# A minibinder against a bacterial DNA polymerase

A helical arginine stands out at this site on the target, a bacterial DNA-directed DNA polymerase, offering both a positive charge and a long side chain to pack against. All structures and binding effects described here are computed, and none is measured.

Target sequence: MIERCNGDIWFQRERVSHRAFFRTMLPAAEAPKDLPRAIVAAPEGERPEFYDFDIFLWSAVSHELDDRLLTELSYTIFDTETTGLQPSEGDEIIQIGATRIVNRRLLRQECFDQLVDPRRSLSPQSVAIHGITPELLVGQPYIDAVLPKFHAFCADTVLVGHNAAFDMRFLQMKEKQTGLRFEQALLDTLLLSAVLHPNQTTHRLEAIAERLGVSVFGRHTALGDAIVTGEVFLKMLPLLAEMGIKTLRQAREASQRTYHARLKY

Starting binder, 85 residues: MEVFERFDELYKKSKPALLEFLRKHKDELDVESDDVDKYEEVMRAFGEEYKDENPDYQELVDFFLFWFSDSQIRLFMKMLFAEIN

That arginine is target R169. Each mutant is compared with the parent, the best design so far. Substitutions are always in the binder, and their contact partners belong to the target.

## 1. E2->T

Binder E2, in the N-terminal loop, only grazes target F53, D54 and I55. For binding to the target, E2->T is predicted to be detrimental, and it is dropped. The threonine rests against F53 and the binder shifts, but these contacts do not explain the loss.

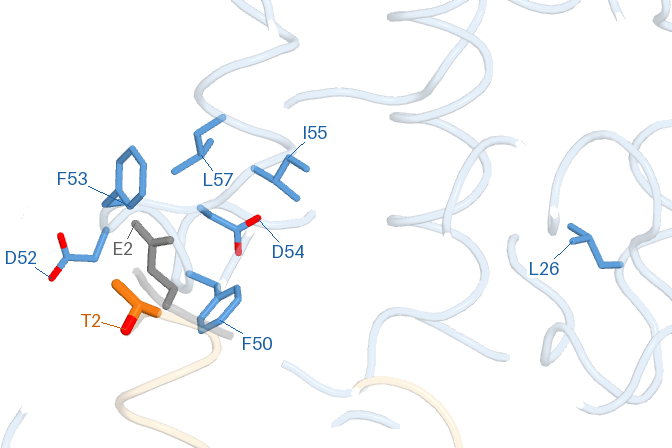
E2->T near target F53, D54 and I55, with the old side chain gray, the new one orange and target residues blue. Only one of the repeated predictions is pictured each time, with dashes for its possible hydrogen bonds; the description keeps to bonds found in a majority of the models.

## 2. M1->Q

Binder M1, in the same loop, brushes target D54. In silico, M1->Q should leave affinity about the same, so the parent stays. Glutamine makes only faint contact with D54 and Y259, suggesting that neither side chain contributes much.

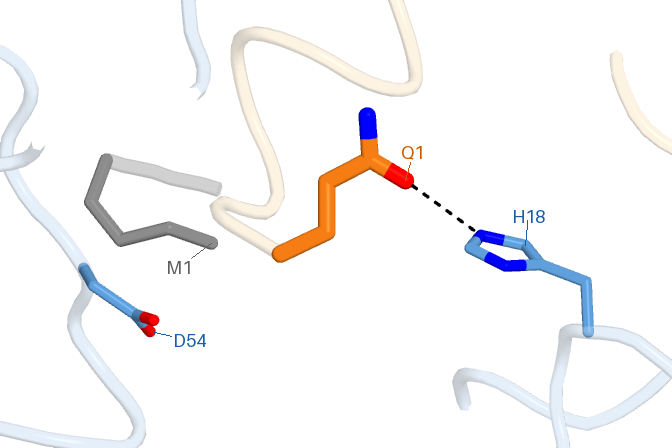
M1->Q near target H18 and D54, with the old binder laid onto the new pose.

## 3. Q72->F

Binder Q72, in helix 4, lies against target L85 and hydrogen-bonds to N163. Variant Q72->F is predicted to be affinity-preserving and is not carried forward. In a shifted pose, the ring keeps L85 and reaches F166. The N163 hydrogen bond is lost, as is one from binder D8 to target S88, so added packing may simply offset lost polar contacts.

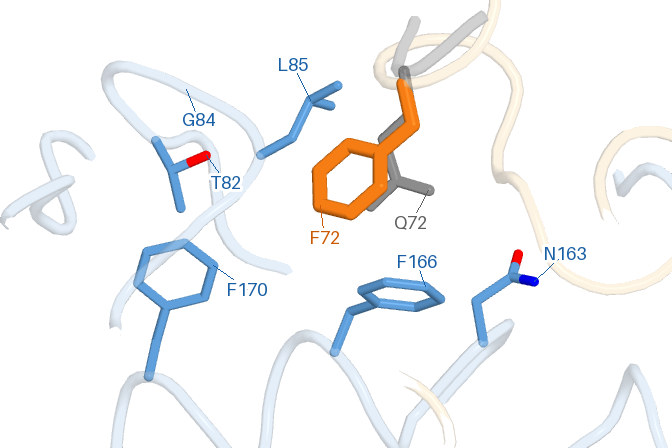
Q72->F among target L85, N163 and F166.

## 4. F7->T and D8->S

In helix 1, binder F7 leans on target Q86, while D8 hydrogen-bonds to Q86 and S88 and forms a salt bridge with R169. The double mutant's predicted affinity sinks far below the parent's, and both substitutions are dropped. No reliable pose emerges. Losing the ring, the negative charge or both could be responsible.

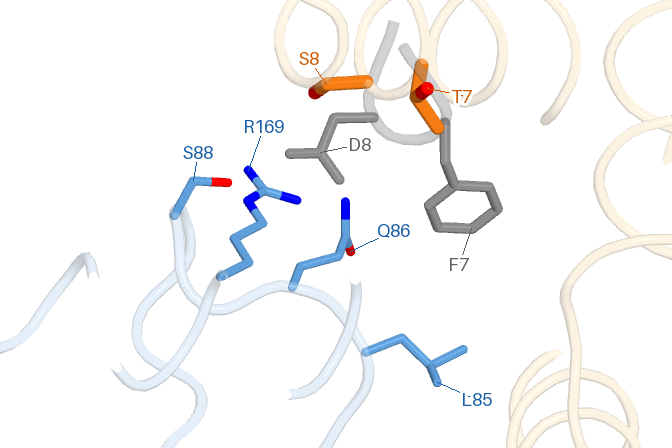
F7->T and D8->S laid onto the parent's pose, beside target L85, Q86, S88 and R169.

## 5. V3->R and E59->D

Binder V3, in helix 1, sits against target A165 and L263, while E59 in helix 3 has no steady partner. For binding, the pair is predicted to be strongly detrimental and is discarded. The mutant cannot be placed with confidence. A long, charged arginine may suit valine's nonpolar niche poorly, though this mutant cannot separate the two effects.

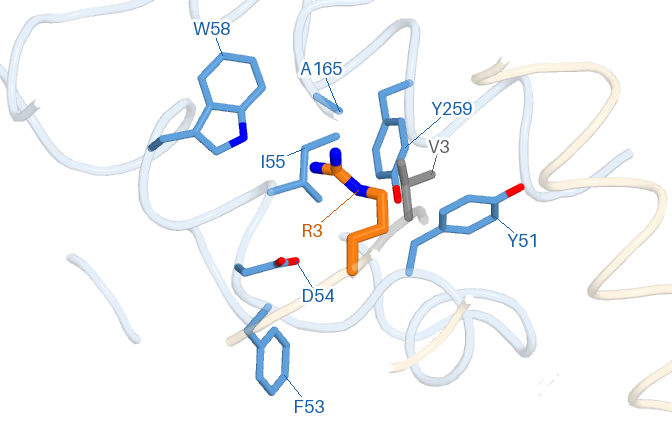
V3->R near target D54, A165 and Y259.

## 6. F76->Y

Binder F76, in helix 4, presses against target L85. In silico, F76->Y should lower affinity, so phenylalanine stays. The mutant's pose is uncertain, but the added hydroxyl may be costly to bury beside a leucine, whose side chain cannot hydrogen-bond.

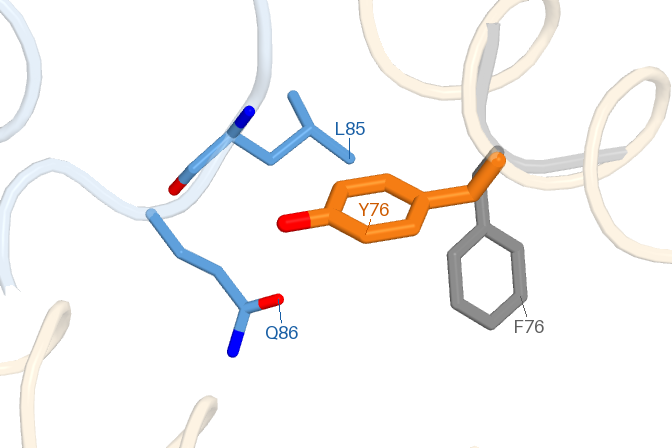
F76->Y laid onto the parent's pose, beside target L85 and Q86.

## 7. A82->L

Binder A82, late in helix 4, just reaches target Q125. Variant A82->L is modelled as affinity-preserving, and the parent is retained. The pose moves, yet leucine also only skims Q125, so this position probably lies too near the rim for extra bulk to help.

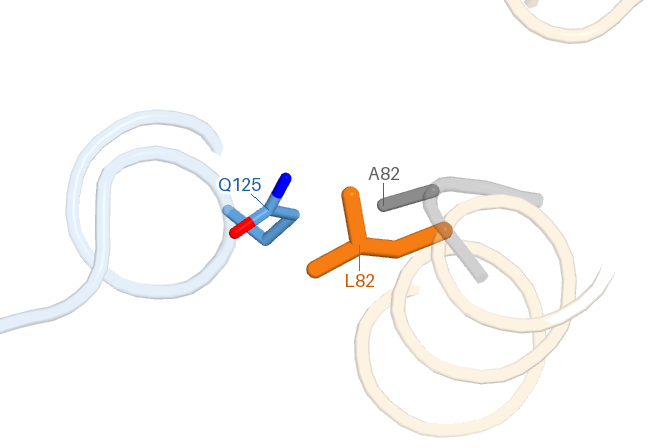
A82->L beside target Q125.

## 8. F66->L

Binder F66, in helix 3, nestles among target L190, A194, H203 and R262. The F66->L mutant's predicted affinity falls below the parent's, and it is set aside. In the shifted pose, leucine meets L263 instead, and binder W67 loses target L190. The broad aromatic ring probably fills this pocket in a way that leucine cannot.

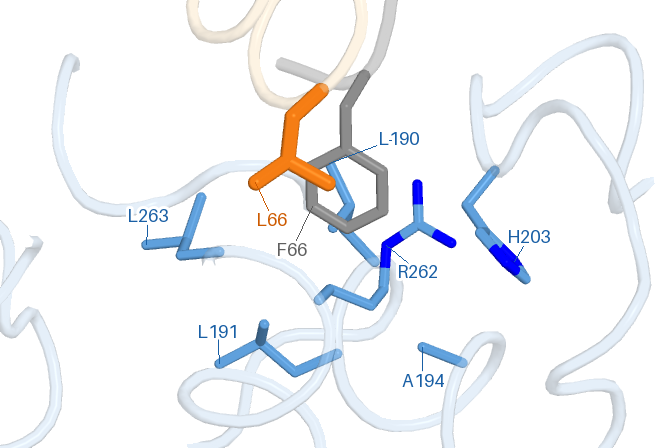
F66->L among target L190, A194, H203, R262 and L263.

## 9. V3->R

Binder V3, which contacts target A165 and L263, now changes alone. For binding, V3->R is predicted to be detrimental, so valine stays. No dependable pose results, but the outcome fits a nonpolar spot that accepts bulk and charge poorly. The loss is smaller than in mutant 5, hinting that E59->D adds a cost there that target contacts do not explain.

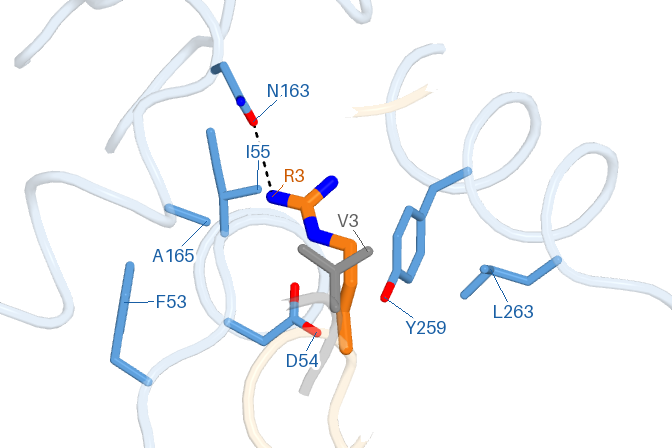
V3->R near target A165, Y259 and L263.

## 10. F4->W

Binder F4, in helix 1, is cradled by target N163, A165, F166 and R169. In silico, F4->W should raise affinity greatly, and this mutant becomes the parent. Tryptophan still packs against N163, A165 and F166, and it adds a hydrogen bond to N163 and a backbone hydrogen bond with R169. The indole probably suits this partly polar pocket because it combines a larger aromatic face with an NH donor.

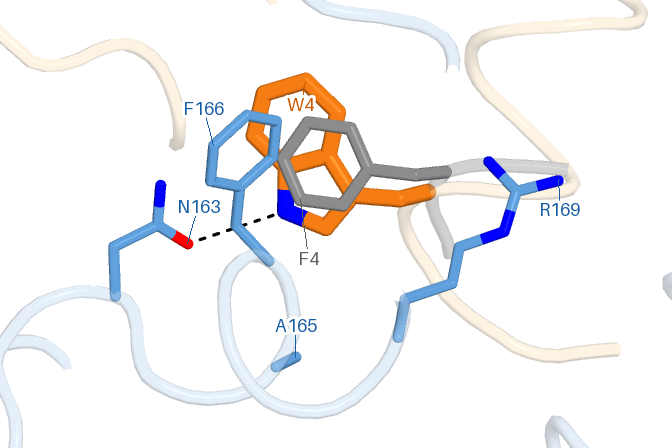
F4->W among target N163, A165, F166 and R169.

## 11. V3->L and F68->E

In the new parent, binder V3 packs against target Y259 and shares a backbone hydrogen bond with it. Binder F68, in the loop after helix 3, covers target L85. The double mutant's computed affinity drops far below the parent's, and neither substitution is kept. Its pose is unresolved. A carboxylate facing leucine is a plausible cause, but crowding at position 3 may also matter.

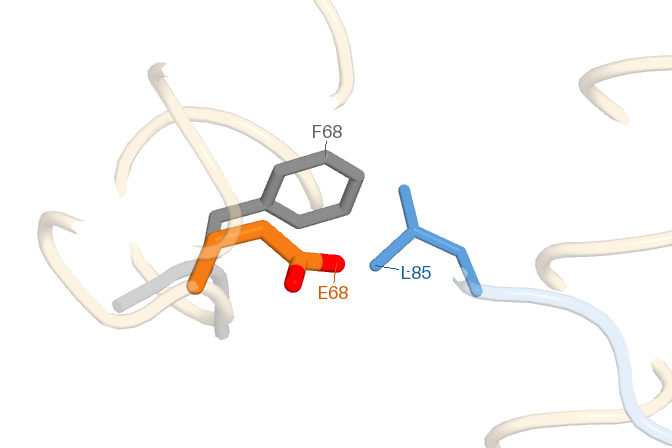
F68->E laid onto the parent's pose, beside target L85.

## 12. E5->D and M79->E

Binder E5, in helix 1, now only grazes target R169, and M79 in helix 4 lies along Q125. For binding, the pair is predicted to be beneficial, and both substitutions join W4 in the parent. D5 forms a salt bridge with R169, while E79 keeps the Q125 contact and hydrogen-bonds to S123. Either new polar interaction could account for the gain, since neither substitution is tested alone.

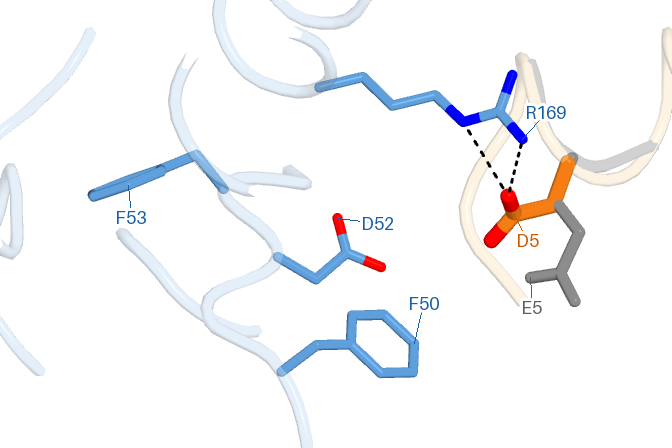
E5->D near target F50, D52, F53 and R169.

## 13. Q72->S

In this parent, binder Q72 rests on target L85. Variant Q72->S is predicted to be strongly affinity-lowering and is rejected. Serine scarcely reaches L85. Since phenylalanine is tolerated here in the starting design, the position seems to need enough size to pack against that leucine, whether polar or not.

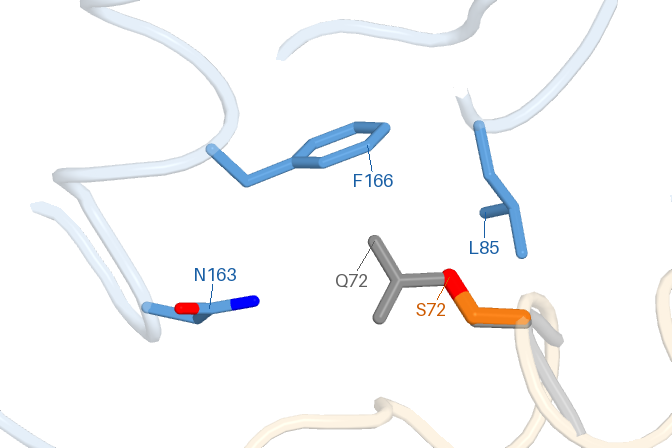
Q72->S near target L85, N163 and F166.

## 14. F66->E

Binder F66 still occupies the pocket formed by target L190, A194, H203 and R262. The F66->E mutant's affinity is expected to sink below the parent's, so phenylalanine stays. The binder shifts, glutamate ends up against target F21, and binder W67 loses target L191. As with leucine, the replacement leaves the pocket, which suggests that ring packing matters more here than a possible charge pair with R262.

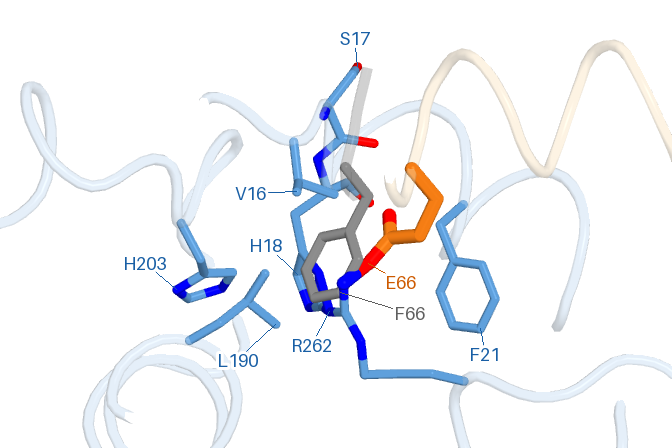
F66->E with target F21, L190, H203 and R262.

## 15. V3->R and I73->K

Binder V3 contacts target Y259 and L263, with a backbone hydrogen bond to Y259, while I73 in helix 4 lightly touches R204. For binding, the pair is predicted to be strongly detrimental, and the parent stands. In an altered pose, R3 keeps only the Y259 packing, K73 brings its positive charge against R204, and binder W4 loses its hydrogen bond to target N163. Repulsion may compound the penalty seen earlier for V3->R, though I73->K is not isolated.

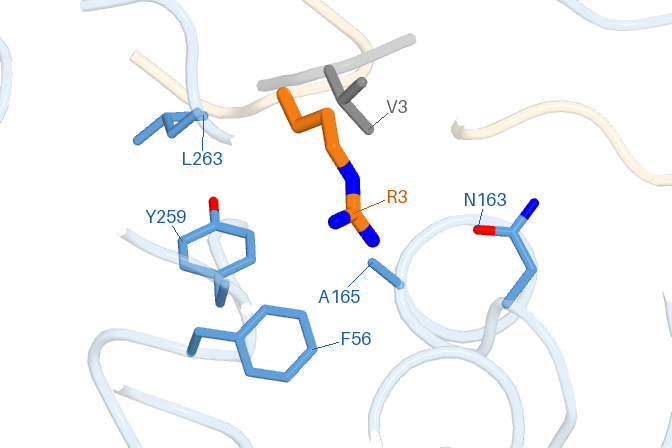
V3->R near target N163, A165, Y259 and L263.

## What this target wants from a binder

The best design carries F4->W, E5->D and M79->E. Its interface is confidently modelled, and it is predicted to bind far better than the start.

Final sequence: MEVWDRFDELYKKSKPALLEFLRKHKDELDVESDDVDKYEEVMRAFGEEYKDENPDYQELVDFFLFWFSDSQIRLFMKELFAEIN

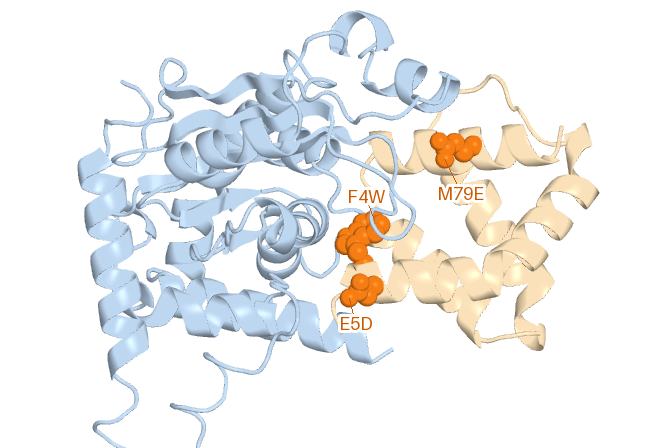
The whole final complex, with the target pale blue, the binder pale orange and the side chains that differ from the start as orange spheres.

On helix 1, the predictions favor tryptophan at position 4, packed against target N163, A165 and F166, with a compact valine at 3. They also favor keeping F7 and D8, and adding the acidic D5 and E79, although each pair is only tested together. Both aspartates form salt bridges with target R169.

Further along the binder, the predictions favor phenylalanine at 66 for the pocket around target L190 and H203. Target L85 is best covered by binder F68, F76 and a sizeable residue at 72. Binder W67 and L75, and the salt bridges from E40 and D70 to target R204, also belong to the modelled interface but are never varied.

The changes to avoid are arginine at 3, leucine or glutamate at 66, serine at 72, tyrosine at 76 and threonine at 2. Glutamate at 68 and lysine at 73 are suspect, though only from double mutants. The substitutions tried at 1 and 82 make little predicted difference.